The target is a DUF4440 domain-containing protein from Actinomycetes.

Target sequence: MNAHDTETEPFAGLHAHLAAYVTAFNAGDAQAVDQVYEEASVVVPSPGVPMTGPARAAATAHLLSWGLPIEAALRHVYVCGDIALLIVDWAIRGTAPDGTAVDLSGTSTDVVRQGPDGRWCYVIDNPFGTAMPESGAG

Starting minibinder sequence: RDRARILPVVREVKRARAAGADLAETHRVAVDAWRREIRASGDGARVTSPELRLFMPVFSAVLQGDDEALDRLERRLER

Predicted complex (target, then binder):
Amino acid sequence: MNAHDTETEPFAGLHAHLAAYVTAFNAGDAQAVDQVYEEASVVVPSPGVPMTGPARAAATAHLLSWGLPIEAALRHVYVCGDIALLIVDWAIRGTAPDGTAVDLSGTSTDVVRQGPDGRWCYVIDNPFGTAMPESGAG
Amino acid sequence: RDRARILPVVREVKRARAAGADLAETHRVAVDAWRREIRASGDGARVTSPELRLFMPVFSAVLQGDDEALDRLERRLER
């Protein structure tokens, strides 16, 4: 078997990263989801509110708690060495177990970095990256 | 208005914190209160991206363990 097939192009590895995230998310597997993030990675669950460490893990658990699948598609990818910017259209839709209707969607602006094993992991996961927060005038 | 929907959730969260809830329990309280508020909004009410963003200041304060942010949010909503 060719050990090189998964590393023949950066684009394939970035699709594999997104597929790994979606697969883990849709399995409801918080540990598997966490494995596609760097340890020091940042999630921005609301515009302007970055979270790291335990807060990042809790933000993931919050989204998983809906028990609904995510759909995600790479709109644009920009690669610079071992860093890539992903523009991803995503949606979570359905009815949660408690009967709550869910219709979440957005366009993320994510930064991923390629590690020594060739896998891409999130450095910044910014699911509402194109949304503006409501300004409080400062 | 949206203030009337958010304020009860903030107050439930603050009560849980005052009673000694840790981060996980406080987050569960916040999620449950939010889901009840959505259901109480009637048929057709749903969690959308704007809806999630509307309540995210509460979740952000909870997830970061920032009780002062909860106090600031409550004061803003009571205006």

Every structure described here, and every gain, loss or lack of change, is a computational estimate rather than a measurement.

## Candidate 1: positions 47, 53 and 60

The binder receives tryptophan in place of Val47, valine in place of Arg53 and glutamine in place of Ser60, and is predicted to bind worse than the starting design. Originally, Val47 sits in a loop, hydrogen-bonded backbone to backbone with Ala101 and Asp103 of a target strand, its side chain against the target's Trp66, Val102 and Leu104. In the binder's third helix, Arg53 lies against target Pro47, Phe128 and Ala131, while Ser60 only grazes the surface. Tryptophan may be too bulky beside the strand, but the candidate has no reliable bound model in which to check this.

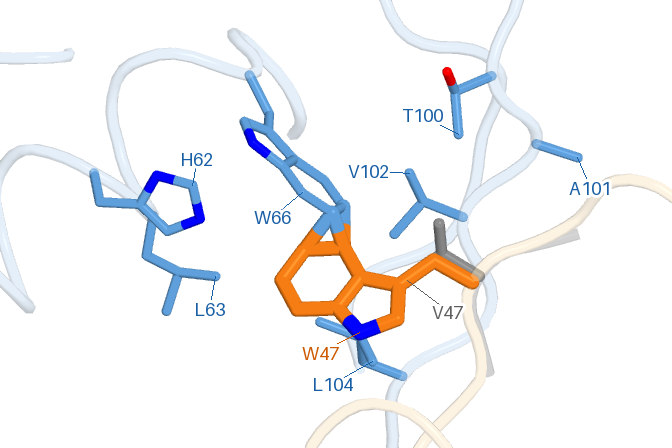
Tryptophan in place of Val47 near target Trp66, Val102 and Leu104, with the old side chain gray, the new one orange and target residues blue. Throughout, dashed lines are the polar contacts of just the one model drawn; the discussion ignores those that don't recur across predictions.

## Candidate 2: positions 35, 48 and 60

Phenylalanine in place of Arg35, proline in place of Thr48 and methionine in place of Ser60 are together predicted to be harmful. In the starting design, Arg35 of the second helix forms a salt bridge with target Asp98, hydrogen-bonds to the backbone of target Ser65 and leans on the adjacent Trp66. Phenylalanine can supply neither polar interaction, and proline restricts the loop's backbone. Either could matter, although the candidate's placement is too uncertain to tell.

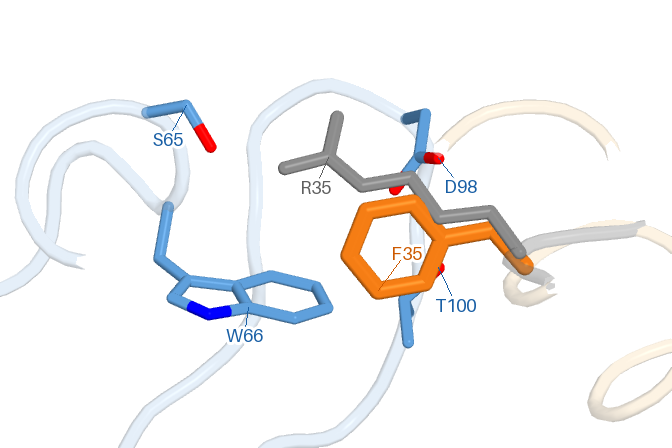
Phenylalanine in place of Arg35, overlaid on the earlier design's pose beside target Ser65, Trp66 and Asp98.

## Candidate 3: position 50

Glutamate in place of the binder's Pro50 is predicted to be harmless, with no clear gain. Neither residue makes lasting contact with the target from this spot early in the third helix. Elsewhere, binder Val31 gains contact with target His62, while the salt bridge to target Asp98 and the contact with target Ala131 lapse. The starting design remains the best design so far.

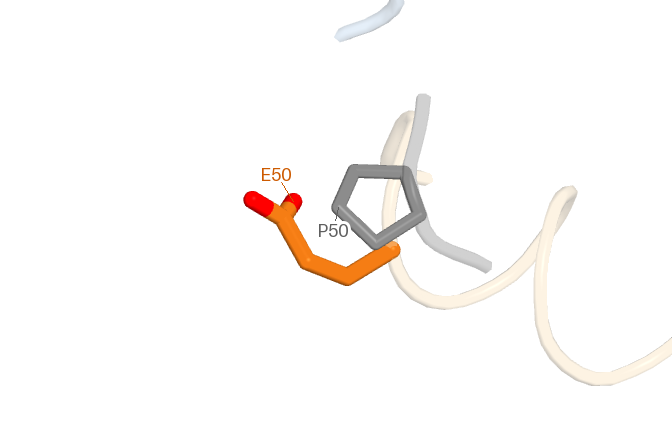
Glutamate in place of Pro50, with no target residue near enough to show.

## Candidate 4: positions 31, 52 and 63

With alanine in place of Val31, lysine in place of Leu52 and isoleucine in place of Leu63, the binder is predicted to bind worse. Both leucines belong to its third helix and cover nonpolar surface: Leu52 meets target Leu104 and Phe128, and Leu63 meets target Met51, Ala58 and Ala59. Burying a charged lysine there would plausibly be costly, but no dependable complex emerges and the substitutions cannot be judged separately.

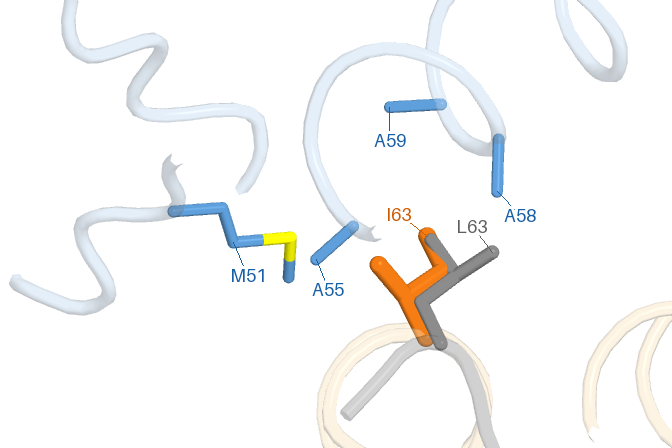
Isoleucine in place of binder Leu63, near target Met51, Ala55, Ala58 and Ala59.

## Candidate 5: positions 47 and 63

Pairing phenylalanine in place of Val47 with lysine in place of Leu63 is predicted to be harmful. The first puts a large ring where a compact side chain fits against target Trp66. The second brings a charge to the nonpolar patch around target Met51. Both are plausible liabilities, though the model does not settle how this candidate would sit.

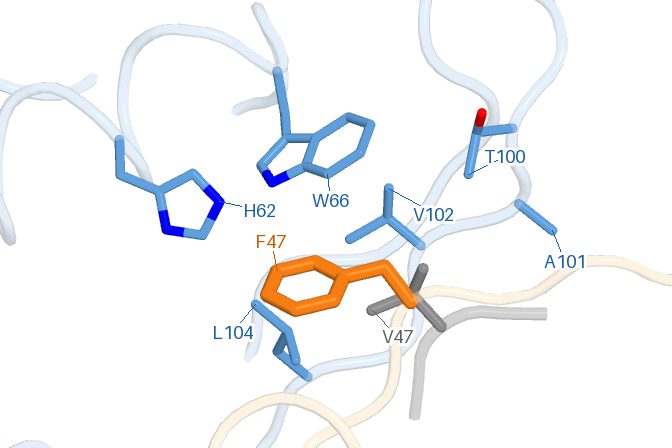
Phenylalanine in place of Val47, near target Trp66, Val102 and Leu104.

## Candidate 6: position 49

Glutamine in place of Ser49 is predicted to be helpful. At the start of the binder's third helix, serine touches target Phe128 and hydrogen-bonds to the backbone of target Ser105. Glutamine keeps the ring contact but loses that bond. Meanwhile, binder Arg39 gains a hydrogen bond to target Thr100, and binder Arg53 leaves target Ala131. These exchanges do not clearly explain the gain. The candidate becomes the best design so far, and Gln49 is carried forward.

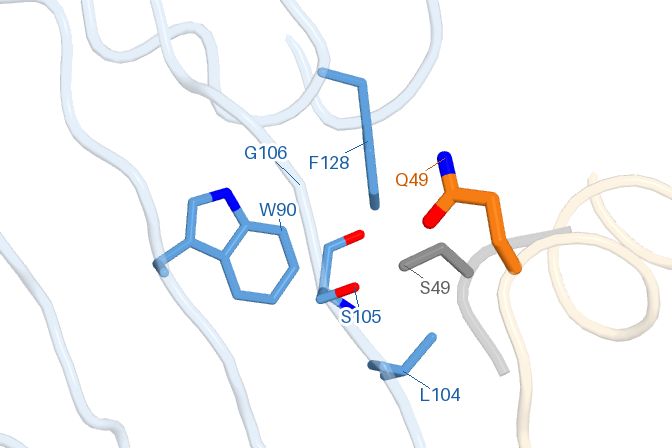
Glutamine in place of Ser49, near target Leu104, Ser105 and Phe128.

## Candidate 7: positions 28 and 56

Serine in place of Arg28 and leucine in place of Met56 give a candidate predicted to bind worse than the best design so far. Arg28, in the second helix, has no persistent target contact, whereas Met56, in the third, rests on target Ser46. Branched leucine may fit that target loop less well than flexible methionine, but without a trustworthy complex this is conjecture, and an indirect effect at position 28 remains possible.

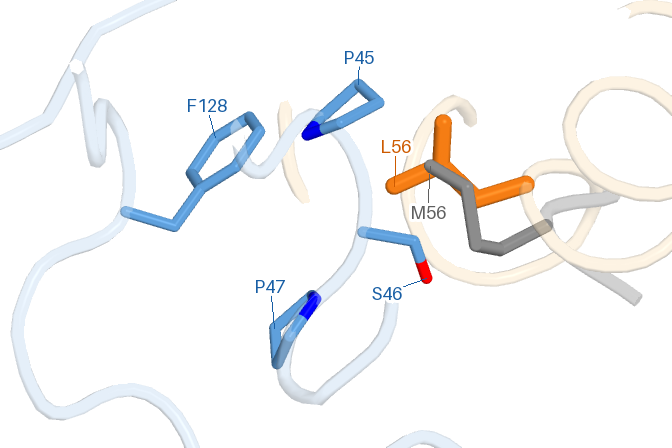
Leucine in place of Met56, near target Pro45, Ser46, Pro47 and Phe128.

## Candidate 8: positions 24 and 52

Glycine in place of Ala24, combined with glutamate in place of Leu52, is predicted to be harmful. Ala24 does not steadily touch the target, but glycine could loosen the second helix in which it sits. Glutamate would bring a charge to where leucine meets the hydrophobic Leu104 and Phe128 of the target. The binding geometry is unresolved, so both explanations rest on general chemistry.

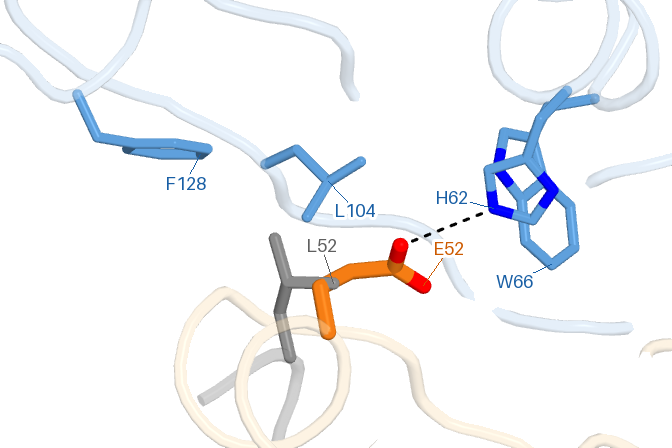
Glutamate in place of Leu52, near target His62, Trp66, Leu104 and Phe128.

## Candidate 9: positions 45, 52 and 56

This candidate has methionine in place of Ala45, phenylalanine in place of Leu52 and glutamate in place of Met56, and is predicted to bind far worse. Beforehand, the loop residue Ala45 only brushes target Ala101, while Leu52 lies on target Leu104 and Phe128, and Met56 on target Ser46. Phenylalanine preserves nonpolar character, which makes the new charge at position 56 a natural suspect. With no credible bound model, however, the loss cannot be assigned to any one substitution.

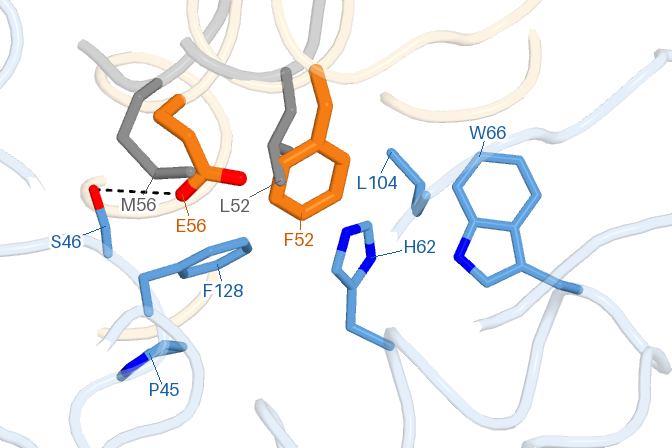
Phenylalanine in place of Leu52 and glutamate in place of Met56, near target Ser46, His62, Leu104 and Phe128.

## Candidate 10: positions 52 and 59

With tyrosine in place of Leu52 and leucine in place of Phe59, the binder is predicted to bind better. Tyrosine retains the contacts with target Leu104 and Phe128, reaches target Trp66 and His62, and hydrogen-bonds to that histidine. An aromatic ring tipped with a hydroxyl seems well suited to a hydrophobic site with a polar partner at its edge. Further along the third helix, Leu59 also touches target His62, where Phe59 had no steady contact in the preceding best design.

Binder Gln49 now hydrogen-bonds to the backbone of target Ser105 as well. The gain belongs to the pair of substitutions, and both are carried forward.

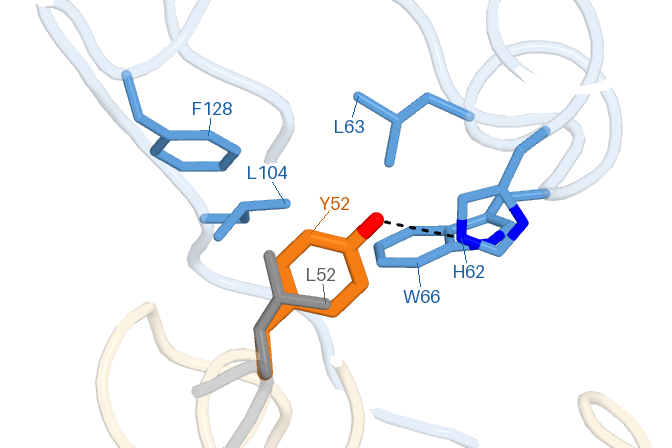
Tyrosine in place of Leu52, among target His62, Leu63, Trp66, Leu104 and Phe128.

## Candidate 11: positions 27, 46 and 63

Arginine in place of His27, lysine in place of Arg46 and methionine in place of Leu63 are jointly predicted to be helpful. Position 27, in the second helix, gives up its hydrogen bond and packing with target His62 and touches target Ala58 instead. In the loop, Lys46 only skims target Ala101, on which arginine rested. Met63 keeps contact with target Ala58 but trades Met51 and Ala59 for Pro54 and Ala55, a nonpolar stretch of target helix that should suit its flexible chain.

Elsewhere, binder Ala45 gains a backbone hydrogen bond with target Ala101, binder Arg35 bonds to target Ser65, and binder Trp34 meets target His62, while binder Arg39 loses its contacts around target Asp98. No single cause can be isolated, and all three substitutions enter the best design so far.

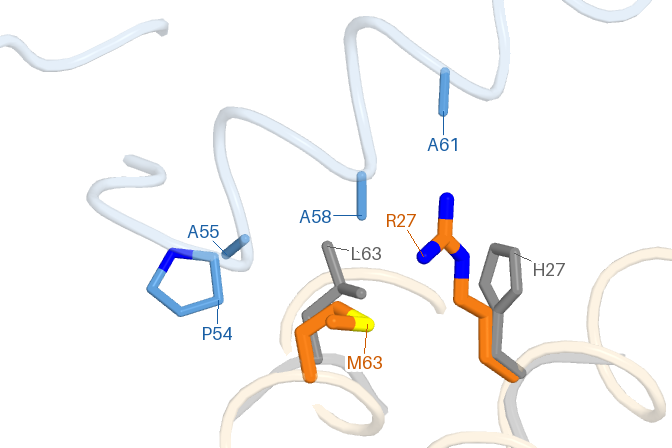
Methionine in place of Leu63 and arginine in place of His27, with the old binder overlaid on the new pose near target Pro54, Ala55 and Ala58.

## Candidate 12: position 47

Tryptophan in place of Val47, now on its own, is predicted to be very harmful. The backbone hydrogen bonds to target Ala101 and Asp103 disappear along with the contact with target Trp66, leaving the new ring against target Thr100. Binder Trp34 also loses target His62 and Trp66, and binder Tyr52 no longer rests on that histidine. A side chain can evidently undo bonds made by the backbone, here probably because its bulk keeps the loop from lying along the strand.

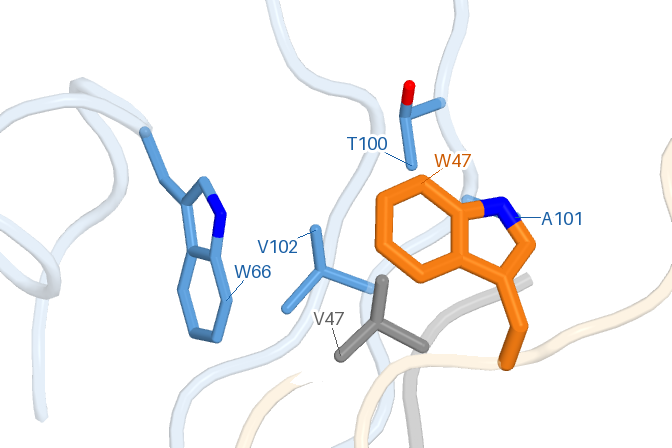
Tryptophan in place of Val47, near target Trp66, Thr100, Ala101 and Val102.

## Candidate 13: position 53

Glutamine in place of Arg53 is predicted to be harmless. Like arginine, it lies against target Ser46, Pro47 and Phe128 and hydrogen-bonds through its backbone to that serine. It loses a bond to the backbone of target Met132 and gains contact with target Glu134. The positive charge thus appears dispensable at this third-helix position, but with no clear benefit from the substitution, Arg53 stays.

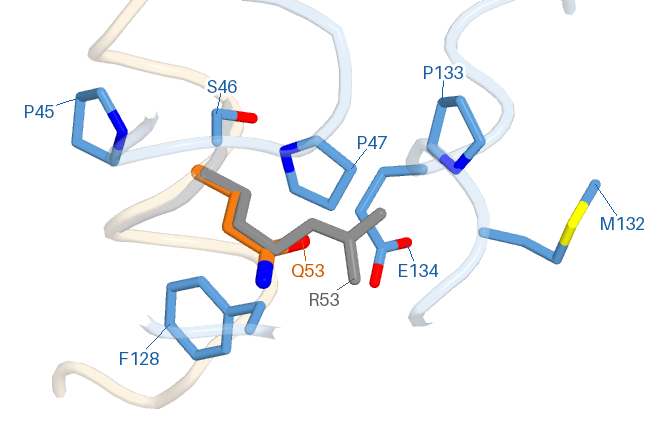
Glutamine in place of Arg53, near target Ser46, Pro47, Phe128 and Glu134.

## Candidate 14: position 63

With isoleucine in place of Met63, the binder is predicted to bind worse. Isoleucine still touches target Ala55 and Ala58 but exchanges target Pro54 for Met51. Although some packing is gained elsewhere, binder Ala45 loses its backbone bond to target Ala101, and binder Tyr52 its packing against target His62. Both residues are nonpolar, so shape is the likely difference: the shorter, branched isoleucine may seat the helix differently. Met63 is retained.

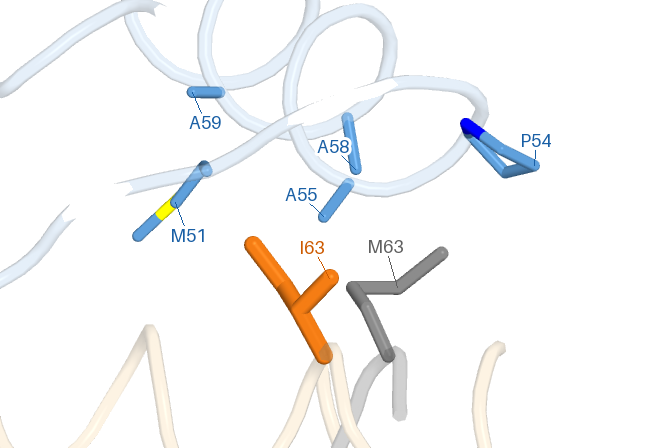
Isoleucine in place of Met63, near target Met51, Pro54, Ala55 and Ala58.

## Candidate 15: positions 50 and 64

Glutamate in place of Pro50 together with tyrosine in place of Gln64 is predicted to be helpful. Position 50 still makes no lasting target contact. Gln64 made none either, but Tyr64 reaches from the third helix to lie on target Met51 and Ala55 and hydrogen-bonds to both the backbone and side chain of target Thr52. In exchange, binder Gln49 loses its bond to target Ser105, and binder Tyr52 its contact with target Trp66.

Because Glu50 alone was neutral in the starting design, the tyrosine probably accounts for the gain by extending the interface. Both substitutions are carried forward.

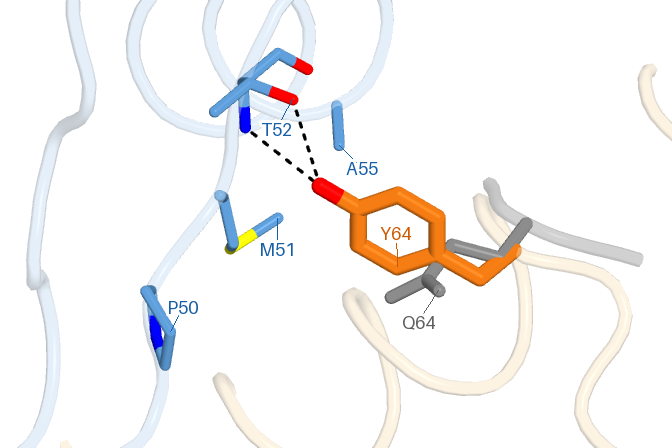
Tyrosine in place of Gln64, near target Met51, Thr52 and Ala55.

## Candidate 16: positions 27 and 39

A candidate with valine in place of Arg27 and lysine in place of Arg39 is predicted to bind about as well as the best design so far. Valine loses the contact with target Ala58, and lysine only brushes target Asp98, where arginine formed a salt bridge. Binder Val47 gains target Val102, and binder Met56 shifts from target Ser46 and His62 to Ala59. These second-helix contacts may contribute little, or the repacking may offset their loss. Neither substitution is kept.

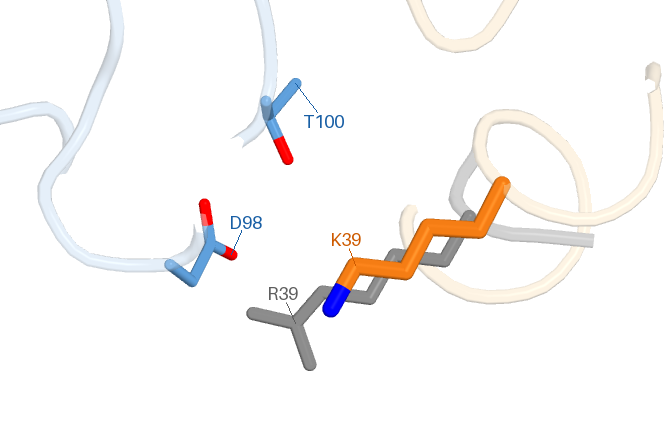
Lysine in place of Arg39, near target Asp98 and Thr100.

## Candidate 17: position 45

Valine in place of Ala45 is predicted to be harmless but no improvement. In the best design so far this loop alanine has no stable target contact, and valine only grazes target Ala101. The added nonpolar surface seems to find little to cover, and Ala45 stays.

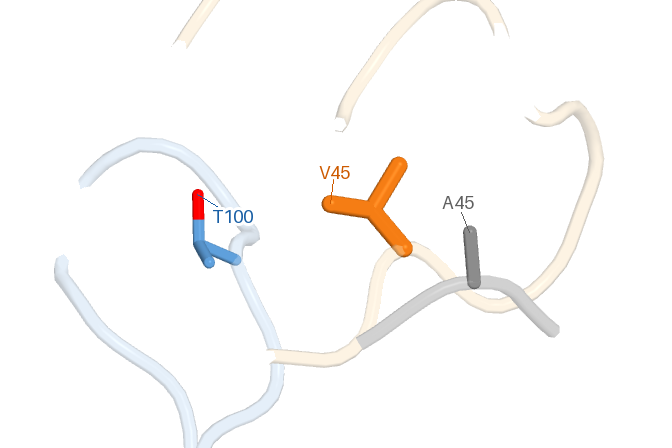
Valine in place of Ala45, near target Thr100.

## Candidate 18: position 47

Lysine in place of Val47 is predicted to be harmful. The position loses its contact with target Trp66 and its backbone bonds to target Ala101 and Asp103, and finds no steady replacement. Binder Thr48 touches that tryptophan instead, and binder Ala45 takes over from Lys46 against target Ala101. The loop appears to shift, perhaps because a long, charged side chain fits poorly in a snug nonpolar site. Val47 is retained.

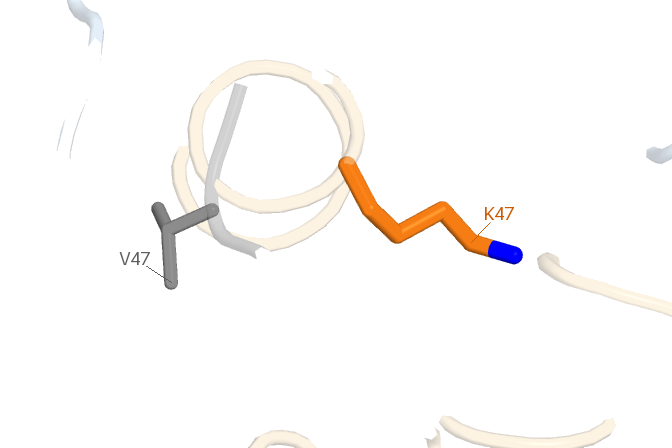
Lysine in place of Val47, with the old binder overlaid on the new pose and no target residue near enough to show.

## What the predictions favor

The best design overall is candidate 15, which has a confidently modelled interface and is predicted to bind far better than the starting design. Its new residues are Arg27, Lys46, Gln49, Glu50, Tyr52, Leu59, Met63 and Tyr64.

Final sequence: RDRARILPVVREVKRARAAGADLAETRRVAVDAWRREIRASGDGAKVTQEEYRLFMPVLSAVMYGDDEALDRLERRLER

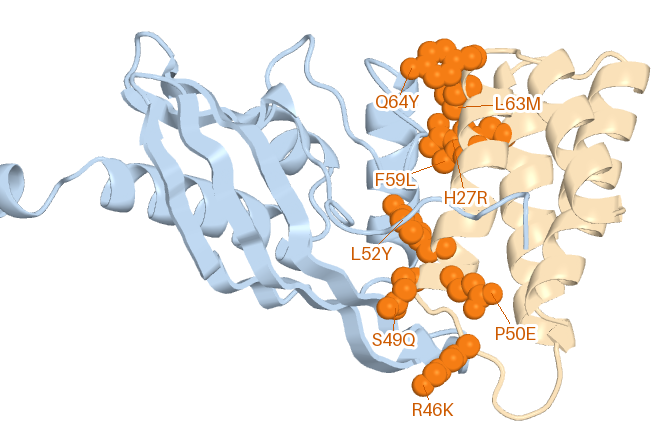
The final complex, with the target pale blue, the binder pale orange and side chains that differ from the start as orange spheres.

The predictions favor a binder whose loop pairs, backbone to backbone, with the target strand at Ala101 and Asp103. A compact nonpolar valine at binder position 47 supports this arrangement against target Trp66, and every candidate that replaces it is predicted to bind worse.

The third helix carries most of the remaining interface. Glutamine is favored over serine at 49, beside target Phe128. The preferred combinations put tyrosine at 52 among target His62, Leu104 and Phe128, keep methionine at 56 against target Pro45 and Ser46, and place leucine at 59 by target Met51 and Ala58. Methionine at 63 covers target Pro54, Ala55 and Ala58, and tyrosine at 64 combines nonpolar packing with hydrogen bonds to target Thr52.

There is more latitude at binder positions 27, 39, 45, 50 and 53, where some substitutions leave predicted binding about the same. The predictions argue most directly against bulk or a long, charged side chain at 47, and against isoleucine in place of methionine at 63. More tentatively, since these substitutions appear only alongside others, they also disfavor charged residues at 52, 56 and 63, which face largely nonpolar parts of the target.